A nanobody against a cyanobacterial calcium-binding protein, mutation by mutation

The target is a calcium-binding protein from Cyanophyceae, possibly one domain of it: MGEDRITDFDIERDIILINRTTFTAIDSGDSFENVFATVTSNNDAATEDAVIVYNTDNGNLFYNQNGSDAGLGSGGVFVTLDNAPVVDADNFSFVG
The binder is a nanobody of 122 residues, which began as: QVQLVESGGGLVQAGGSLRLSCAASGRTDLIYPMGWFRQAPGKERDIVAAINTGDGSTYYADSVKGRFTISRDNAKNTVYLQMNSLKPEDTAVYYCNANLYFRASNIIIISWGQGTQVTVSS

In silico complex, binder last:
């Protein structure tokens, strides 16, 4: 899984489309609240149960392939929102 | 990411024509494809037309086939919607969108414009 940087994500107009065929730890029917969590340090991302973890201090989005298990599995940072915007469910769409 | 600016909307009599423009700026190298959607009051936003920025292939909703034409000016990163034989039921806010494909991350960013109003009077 690669990594890109998005320099000017617009919370009013931009949507991150997440394909479950790539992000296989996300089950159809999971609520956003169960899939997504925020942290304020990269180290805390490894201890979160949520599949998508966002570091609000630096804009890193983590894929937590392990779920409630320790660590991130084969996941990690998959994209960085350089402006560290305040994102919510309206900024994500899950398909596949 | 990209910014999308629509223009060309307005009030027109039934049977008339309008041309909408959508100018893209920013990371236009990632765009694949671009499209036009519309939303009438109280309705869902529906696809109108789309153009593949790679090979130029097009898609049209059945309700607009033969009347609307989508095209792209590659040099200006601008997509046009030529709307002919307009009907009152074409009245809506028309939105441009673009899908930005980030291959390294395997994600797509969907960016929307602000919309431009088209009103067709009988």
């Amino acid at each position: 899984m690669g990594e890109d940087r998005i320099t000017d994500f617009d919370i009013e107009r931009d949507i991150i489309l997440i394909n479950r065929t790539t992000f296989t730890a996300i089950d159809s029917g999971d609520s956003f609240e169960n899939v997504f969590a925020t942290v304020t340090s990269n180290n805390d991302a490894a201890t979160e149960d949520a599949v998508i973890v966002y570091n609000t201090d630096n804009g890193n989005l983590f894929y937590n392939q392990n779920g409630s298990d320790a660590g991130l599995g084969s996941g990690g940072v998959f994209v960085t929102l350089d402006n560290a915007p305040v994102v919510d469910a309206d900024n994500f769409s899950f398909v596949g | 990411q990209v910014q999308l600016v629509e223009s060309g909307g307005g009030l027109v009599q039934a049977g008339g024509s309008l041309r909408l423009s959508c100018a893209a700026s920013g990371r236009t190298d990632l765009i694949y494809p671009m499209g036009w959607f519309r939303q009438a009051p109280g309705k869902e936003r529906d696809i109108v037309a789309a153009i593949n920025t790679g090979d130029g292939s097009t898609y049209y909703a059945d309700s607009v086939k033969g009347r609307f034409t989508i095209s792209r000016d590659n040099a200006k990163n601008t997509v046009y919607l030529q709307m002919n034989s307009l009907k009152p039921e074409d009245t809506a806010v028309y939105y441009c969108n673009a899908n930005l494909y980030f291959r390294a991350s395997n994600i797509i960013i969907i960016s929307w414009g602000q919309g431009t109003q088209v009103t067709v009077s009988s």

Every structure and every outcome described here was computed, and none was measured at the bench. Residues are counted straight along each chain, without an antibody numbering scheme.

The site on the target combines its first residues, Met1 to Asp8, with the stretch from Arg13 to Leu17, the loop residues Thr22 and Phe23, and Phe78 and Val79. It is greasy in places (Ile6, Ile16, Leu17, Phe78) and acidic in others (Glu3, Asp4, Asp8, Asp14). The nanobody met it almost entirely with its third binding loop, CDR3. In the starting model, the backbones of binder residues Ile108, Ile110 and Trp112 paired with those of target residues Leu17, Ile15 and Arg13, and binder Ala104 paired in the same way with target Gly2. Between these anchors, binder Ser105 hydrogen-bonded to Asp4, and binder Ile107 sat against Phe23, Phe78 and Val79.

The first design carried four CDR3 mutations: arginine in place of Phe102, tryptophan in place of Ala104, tyrosine in place of Ser105 and tyrosine in place of Ile109. Put simply, this set was predicted to make the binder stick to the target far less tightly, so the starting sequence remained the parent sequence. Phe102 had rested on Asp4 and Ile6, and Ile109 on Asp14 and Ile16. The model gave no trustworthy placement for the new side chains, so the contacts cannot say which one did the harm. Three much larger side chains arriving together may simply have been too much bulk.

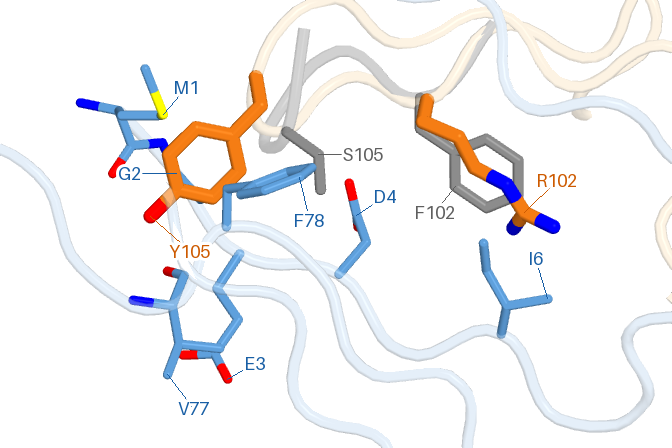
Close-up of tyrosine in place of Ser105 and arginine in place of Phe102, laid onto the earlier design's pose, near target Asp4, Ile6 and Phe78; the old side chains are gray, the new ones orange and the target's residues blue. These views use one predicted model apiece and draw its polar contacts as dashes; the description keeps to bonds found in a majority of the models.

The next design had aspartate in place of Asn106. This mutation, within the binding region of the binder, was predicted to favor binding to the target, and it was carried into the parent sequence. Asn106 had only rested against target Thr22; Asp106 kept that contact and added a hydrogen bond to the same threonine. A compact, charged side chain probably suits this polar neighbor. Elsewhere, Ser105 gained contact with Phe78, while Gln1 lost its backbone hydrogen bond to Asp8.

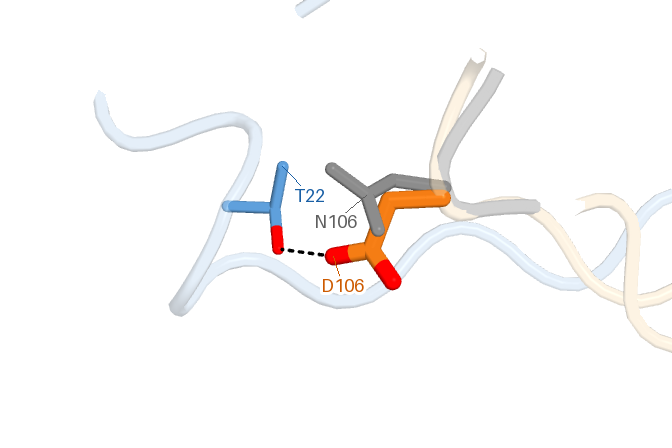
Close-up of aspartate in place of Asn106, with target Thr22.

Four mutations followed together: arginine in place of Ala104, asparagine in place of Ser105, tyrosine in place of Asp106 and leucine in place of Ile107. With the binder taking on all four, its engagement with the target was predicted to be severely impaired, and the parent sequence stood. The set replaced the residues that had held Gly2, Asp4, Thr22 and the Phe23, Phe78 and Val79 cluster. No reliable pose came out of the model, so the loss cannot be assigned to any one of them.

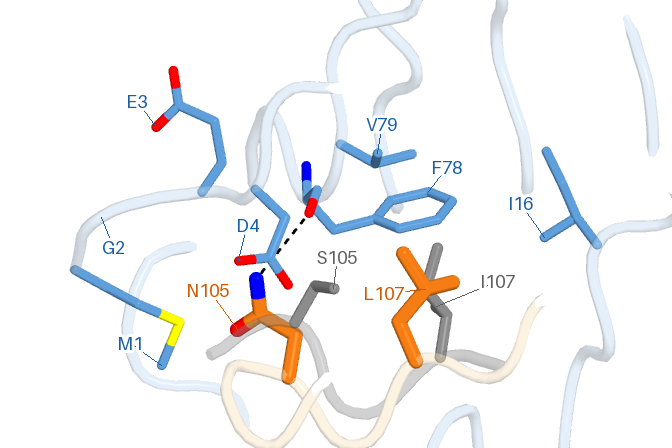
Close-up of asparagine in place of Ser105 and leucine in place of Ile107, near target Gly2, Asp4, Phe78 and Val79.

A single mutation came next, valine in place of Phe102. It was expected to lower affinity for the target, by a plain margin, and was not kept. Phe102 had lain against both Asp4 and Ile6; Val102 reached only Asp4. The likely reason is size, since valine is much smaller and covers less of the target's surface. Ser105 also shifted, its side chain gaining a hydrogen bond to the backbone of Phe78 while it lost its packing against Asp4.

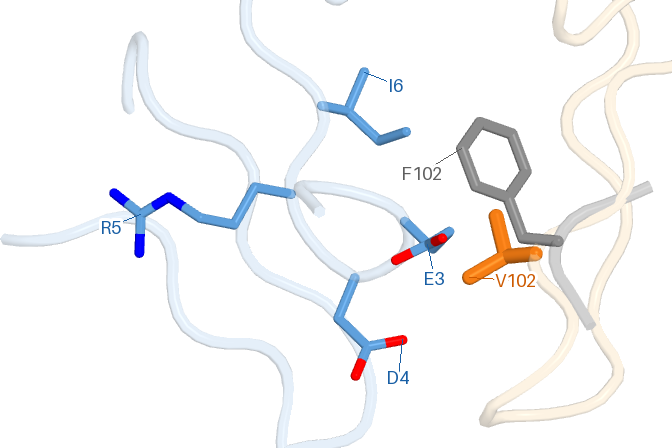
Close-up of valine in place of Phe102, near target Asp4, Arg5 and Ile6.

The following design tested arginine in place of Ala104 by itself. After this mutation, the binder was predicted to show a gain in affinity over the parent sequence, and Arg104 was carried forward. Alanine had offered little beyond its backbone pairing with Gly2. Arginine kept that pairing, hydrogen-bonded through its side chain to the backbone of Glu3, and formed a salt bridge with Asp4. A positive charge beside an acidic residue is a sensible explanation for the improvement.

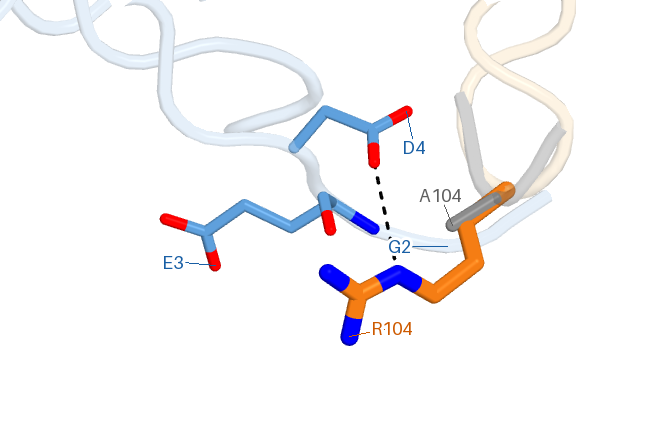
Close-up of arginine in place of Ala104, with target Gly2, Glu3 and Asp4.

The new parent sequence then received tyrosine in place of Arg104, leucine in place of Ile108, tyrosine in place of Ile109 and methionine in place of Ile110. Put simply, these mutations were predicted to make the binder stick to the target far less tightly, and none was kept. They removed the charge facing Asp4 and changed three neighboring isoleucines that lined Ile6, Asp14, Ile16 and Leu17. The model could not settle on a pose, so the separate contributions stay unknown.

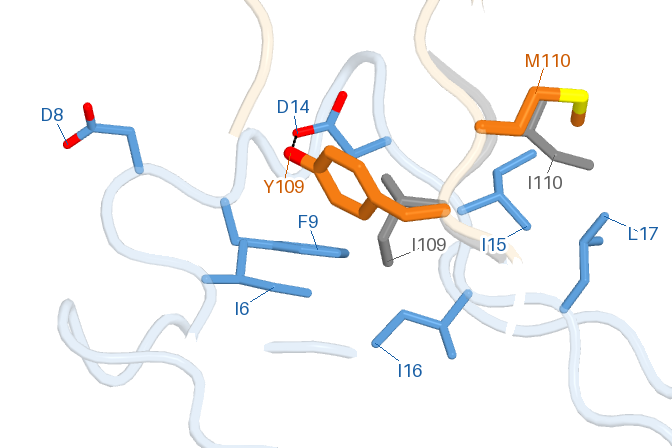
Close-up of tyrosine in place of Ile109 and methionine in place of Ile110, near target Ile6, Asp14, Ile15 and Leu17.

Leucine in place of Ile108 was then tried alone. Within the binding region of the binder, it was predicted to disfavor binding to the target, by a plain margin, and Ile108 stayed. The contacts do not explain this. Leu108 still paired with the backbone of Leu17 and still packed against it, and Gln1 even recovered its backbone hydrogen bond to Asp8. Leucine and isoleucine match in size and greasiness, so whatever the model disliked was subtler than a lost contact.

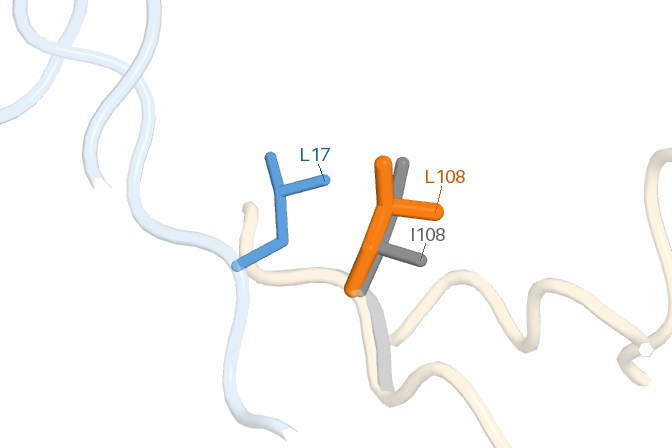
Close-up of leucine in place of Ile108, with target Leu17.

Position 102 returned with methionine in place of Phe102. If the binder took on this mutation, its engagement with the target would likely be preserved, according to the prediction; the parent sequence kept its phenylalanine. Met102 touched Asp4 but no longer Ile6, the same change of contacts seen with valine. Methionine is the longer of the two and closer to phenylalanine in bulk, which may be why it was better tolerated.

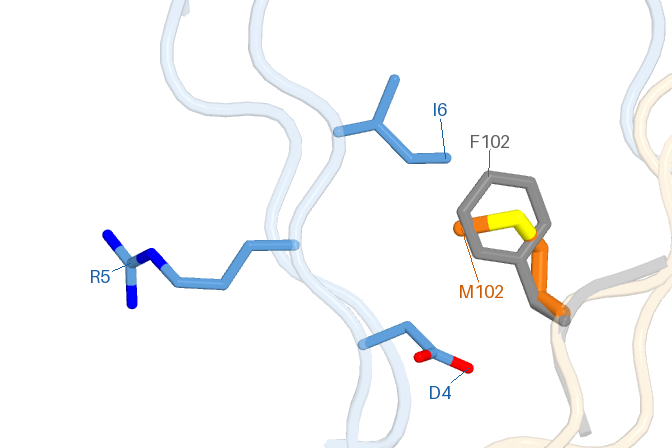
Close-up of methionine in place of Phe102, near target Asp4, Arg5 and Ile6.

The next design placed asparagine at Ser105, with nothing else changed. This mutation was expected to lower affinity for the target by a large margin, and it was dropped. Ser105 had bonded to Asp4 through both its backbone and its side chain, and had packed against Asp4 and Phe78. Asn105 kept none of these, having only a side-chain hydrogen bond to the backbone of Phe78. The damage spread: Arg104 lost its backbone pairing with Gly2, Asp106 its packing on Thr22, and Ile107 its contact with Val79. Asparagine is polar too, so its greater size is the likelier problem.

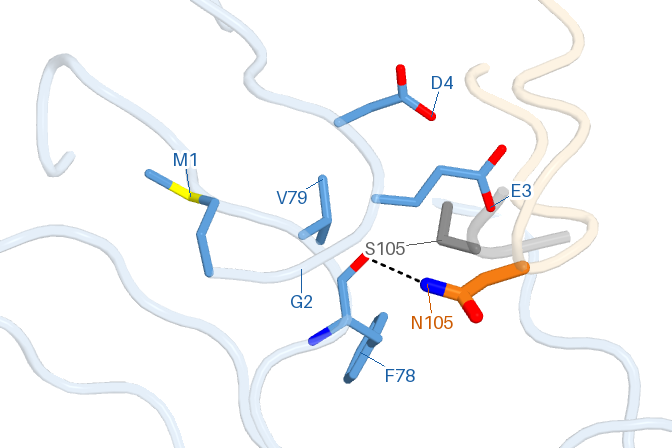
Close-up of asparagine in place of Ser105, near target Gly2, Asp4, Phe78 and Val79.

Phenylalanine in place of Ile107 was next. After this mutation, the binder was predicted to show a large loss in affinity relative to the parent sequence, which stayed as it was. Ile107 had nestled among Phe23, Phe78 and Val79. Phe107 kept the last two, lost Phe23 and moved against Asp4. Arg104 again lost its backbone pairing with Gly2, and Ser105 its packing on Asp4. The bulkier ring probably did not fit the space isoleucine had filled.

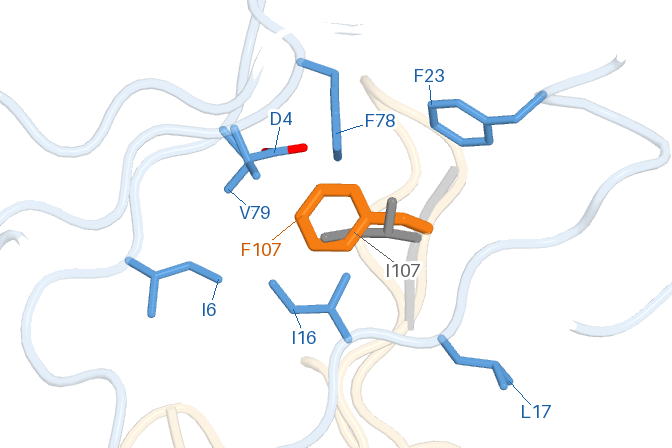
Close-up of phenylalanine in place of Ile107, near target Asp4, Phe23, Phe78 and Val79.

Another set of four combined tryptophan in place of Phe102, tyrosine in place of Arg104, proline in place of Ser105 and glutamate in place of Asp106. Put simply, it was predicted to make the binder stick to the target far less tightly, and it was set aside. Trp102 found Arg5 and Ile6, but Tyr104 held no lasting contact, Pro105 merely grazed Thr22, and Glu106 lay against Thr22 without the hydrogen bond. The grip on Gly2 and Asp4 was gone. Neither tyrosine nor proline carries a charge to answer Asp4, which may be part of the reason.

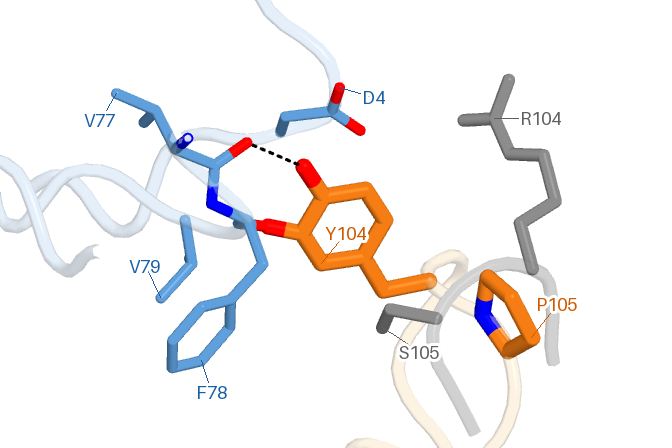
Close-up of proline in place of Ser105 and tyrosine in place of Arg104, the old binder laid onto the new pose, near target Asp4, Val77, Phe78 and Val79.

A related design kept Arg104 but took tryptophan in place of Phe102, threonine in place of Ser105, glutamate in place of Asp106 and glycine in place of Ile110. Within the binding region of the binder, this set was predicted to disfavor binding to the target strongly, and the parent sequence was retained. Glycine has no side chain to cover Leu17 as Ile110 did, a plausible part of the loss. With no dependable pose, the four cannot be separated.

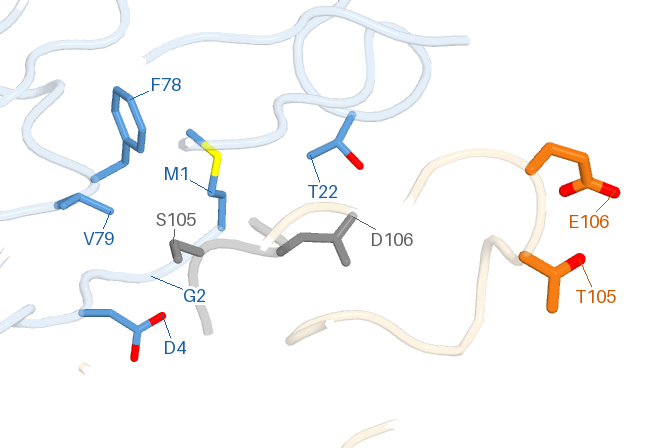
Close-up of threonine in place of Ser105 and glutamate in place of Asp106, laid onto the earlier design's pose, near target Asp4, Thr22 and Phe78.

The design after it held leucine in place of Phe102, lysine in place of Arg104, leucine in place of Ser105 and arginine in place of Ser111. With these mutations, the binder's engagement with the target was predicted to be severely impaired, and none was adopted. There were new contacts: Arg111 formed salt bridges with Asp8 and Asp14, and Leu105 packed against Phe23, Tyr63 and Phe78. Lys104, however, lost the salt bridge to Asp4, its side chain bonding to the backbone of Val77 instead, and Ser105's bonds to Asp4 disappeared. Greasy leucine cannot replace serine's polar side chain there, so the gains probably came at the cost of better contacts.

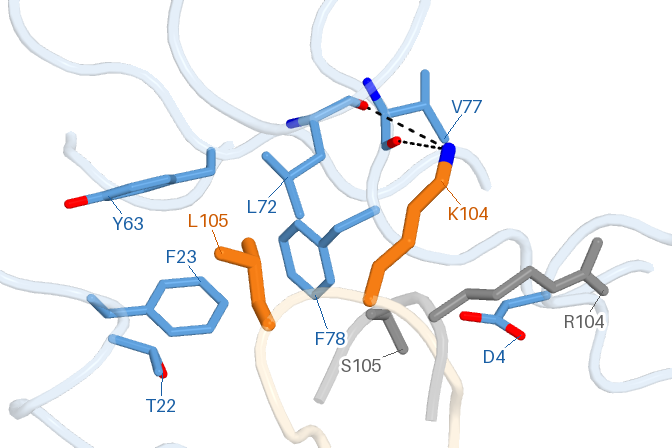
Close-up of leucine in place of Ser105 and lysine in place of Arg104, near target Asp4, Phe23, Tyr63, Val77 and Phe78.

Next came arginine in place of Phe102, proline in place of Ser105, proline in place of Ile110 and tyrosine in place of Ser111. Together they were expected to lower affinity for the target by a large margin, and the parent sequence was unchanged. The set touched the side-chain hydrogen bonds that Ser105 made to Asp4 and Ser111 to Asp14, and the packing of Ile110 on Leu17. The modelled pose was too uncertain to say more.

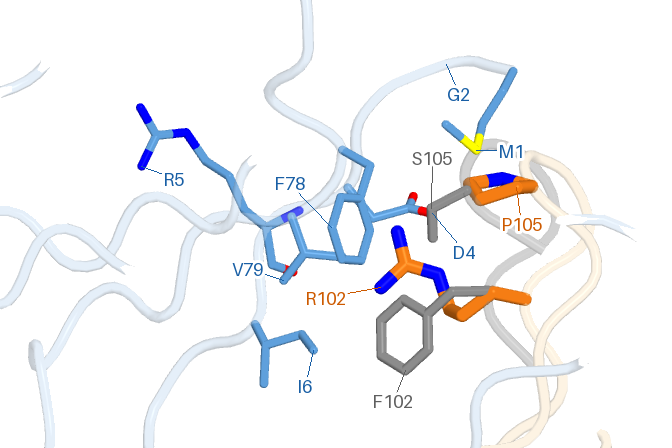
Close-up of proline in place of Ser105 and arginine in place of Phe102, laid onto the earlier design's pose, near target Asp4, Ile6 and Phe78.

Proline in place of Arg104 was tested alone. After this mutation, the binder was predicted to show a large loss in affinity relative to the parent sequence, and Arg104 stayed. Pro104 still lay against Gly2 and Glu3, but the backbone pairing with Gly2, the side-chain bond to Glu3 and the salt bridge with Asp4 all vanished. Asp106 let go of Thr22, and Ser105 of Phe78. Proline's lack of charge accounts for the missing salt bridge, and probably for some of the loss.

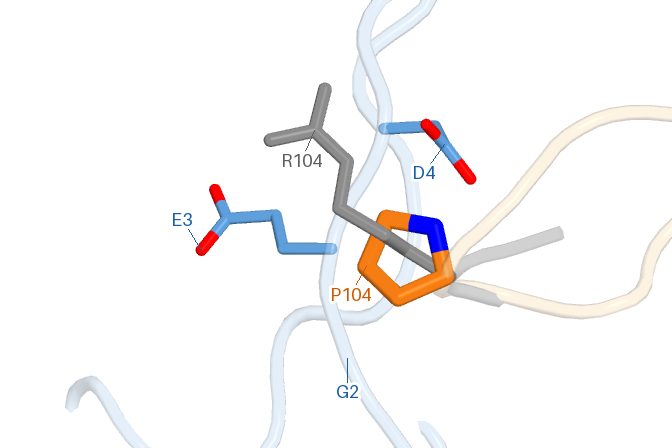
Close-up of proline in place of Arg104, with target Gly2, Glu3 and Asp4.

Four adjacent residues then changed at once: glycine in place of Arg103, glycine in place of Arg104, tyrosine in place of Ser105 and tryptophan in place of Asp106. Put simply, this was predicted to make the binder stick to the target far less tightly, and it was rejected. Arg103 had only brushed Asp4, but the other three carried the contacts to Gly2, Asp4 and Thr22. Two positive charges were lost near an acidic patch, a likely handicap, though no firm pose emerged to test that idea.

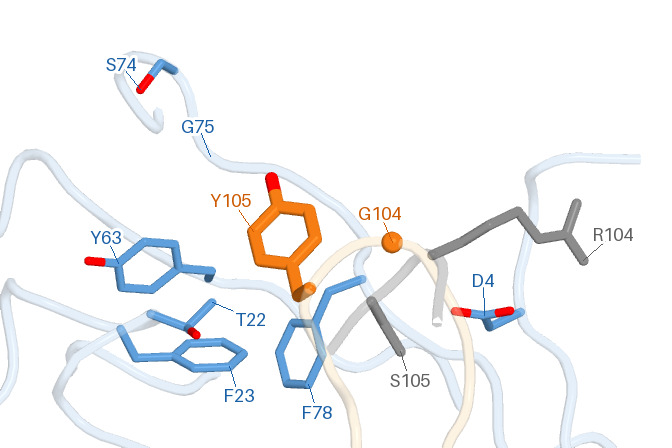
Close-up of tyrosine in place of Ser105 and glycine in place of Arg104, near target Asp4, Phe23, Tyr63 and Phe78.

Phenylalanine in place of Ile110 followed as a single change. Within the binding region of the binder, it was predicted to disfavor binding to the target, by a plain margin, and was not kept. The contacts offer no reason: Phe110 kept the backbone pairing with Ile15 and the packing on Leu17, and added packing on Ile15.

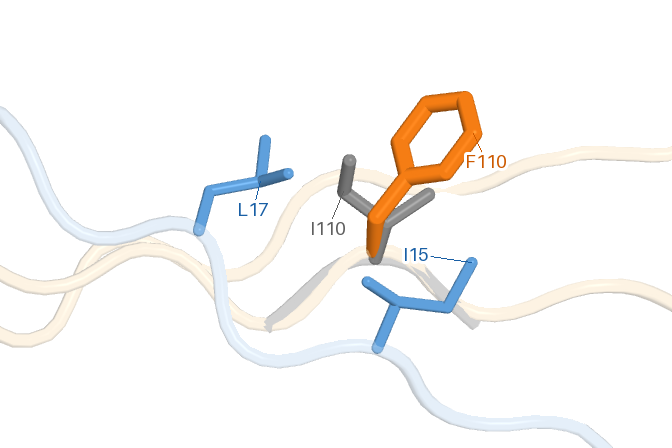
Close-up of phenylalanine in place of Ile110, with target Ile15 and Leu17.

A mixed design brought isoleucine in place of Pro33, in CDR1, together with tyrosine in place of Phe102, glycine in place of Asp106 and threonine in place of Ile108. If the binder took on all four, its engagement with the target would likely be preserved, and the parent sequence was left alone. Position 33 had no steady contact before or after. Tyr102 held Asp4 and Ile6, and Thr108 held Leu17, just as their predecessors had. Gly106 lost both contacts with Thr22, so either those matter less than they seemed or another change made up for them.

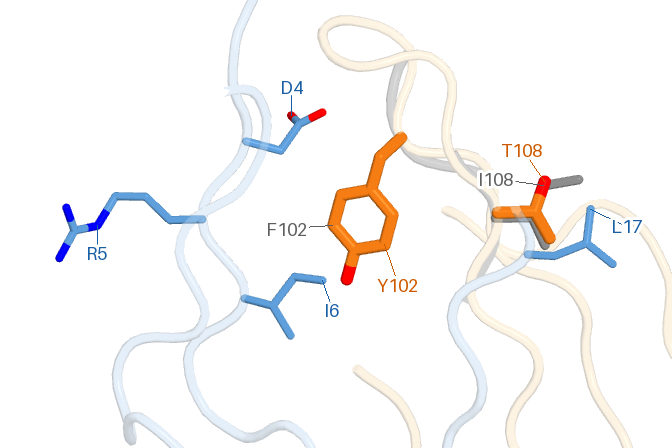
Close-up of tyrosine in place of Phe102 and threonine in place of Ile108, near target Asp4, Arg5, Ile6 and Leu17.

The next design combined lysine in place of Asn99, methionine in place of Phe102, threonine in place of Ile108 and leucine in place of Ile110. The set was expected to raise affinity for the target, by a plain margin, and all four were carried forward. Lys99 only skimmed Leu17, Met102 rested on Asp4, and Thr108 kept its hold on Leu17. Leu110 kept its pairing with Ile15 and packed on both Ile15 and Leu17. Beyond the mutated positions, Gln1 and Gln3 each gained a hydrogen bond to Asp8, and Ile107 reached Ile16. Methionine had been neutral alone; the credit otherwise cannot be divided.

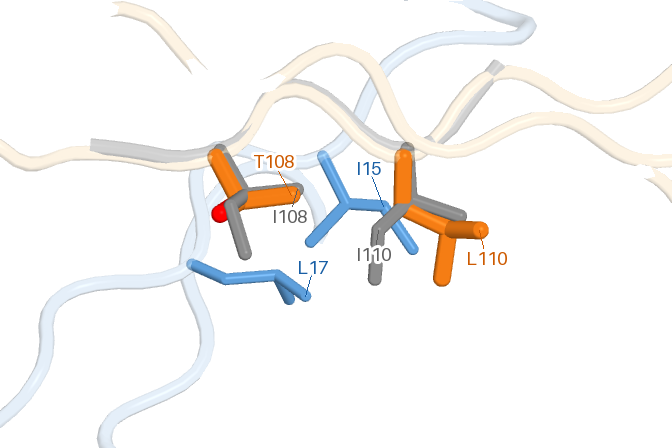
Close-up of leucine in place of Ile110 and threonine in place of Ile108, with target Ile15 and Leu17.

That was the last design tried, and it is the best of the run, with a predicted affinity far above that of the starting sequence. It differs from the start at positions 99, 102, 104, 106, 108 and 110: QVQLVESGGGLVQAGGSLRLSCAASGRTDLIYPMGWFRQAPGKERDIVAAINTGDGSTYYADSVKGRFTISRDNAKNTVYLQMNSLKPEDTAVYYCNAKLYMRRSDITILSWGQGTQVTVSS

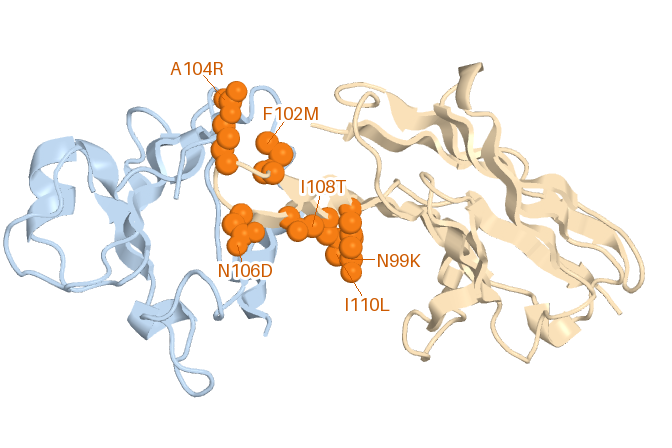
The whole final complex, with the target in pale blue, the binder in pale orange and the side chains that differ from the start as orange spheres.

Taken together, the predictions favor a binder that lays CDR3 along the target and keeps its backbone pairings with Gly2, Ile15, Leu17 and, through Trp112, Arg13. Side chains then refine that grip. At position 104 they favor arginine, near Glu3 and Asp4: it helped when added alone, and proline there was very costly. The final model no longer shows the arginine's salt bridge, however, so its charge may not be the whole story. At 105 they favor a small polar serine beside Asp4; asparagine alone was badly disfavored, and every set that replaced this serine failed. At 107, among Phe23, Phe78 and Val79, isoleucine is preferred and phenylalanine is to be avoided.

Other positions are more forgiving or less certain. Position 102 wants a sizeable side chain over Asp4: phenylalanine and methionine were equivalent, while valine fell short. Aspartate at 106 helped by itself next to Thr22, yet glycine was tolerated in a mixed set. At 108, against Leu17, threonine appeared in one neutral set and one improved set, whereas leucine alone hurt. At 110, leucine belonged to the improved set and phenylalanine alone was disfavored. Changes to Ile109 and Ser111 appeared only within failed sets, so keeping both is the cautious choice. Above all, the predictions advise against crowding the stretch from 104 to 107 with bulky residues, and against giving up the contacts with Gly2 and Asp4 for new ones elsewhere.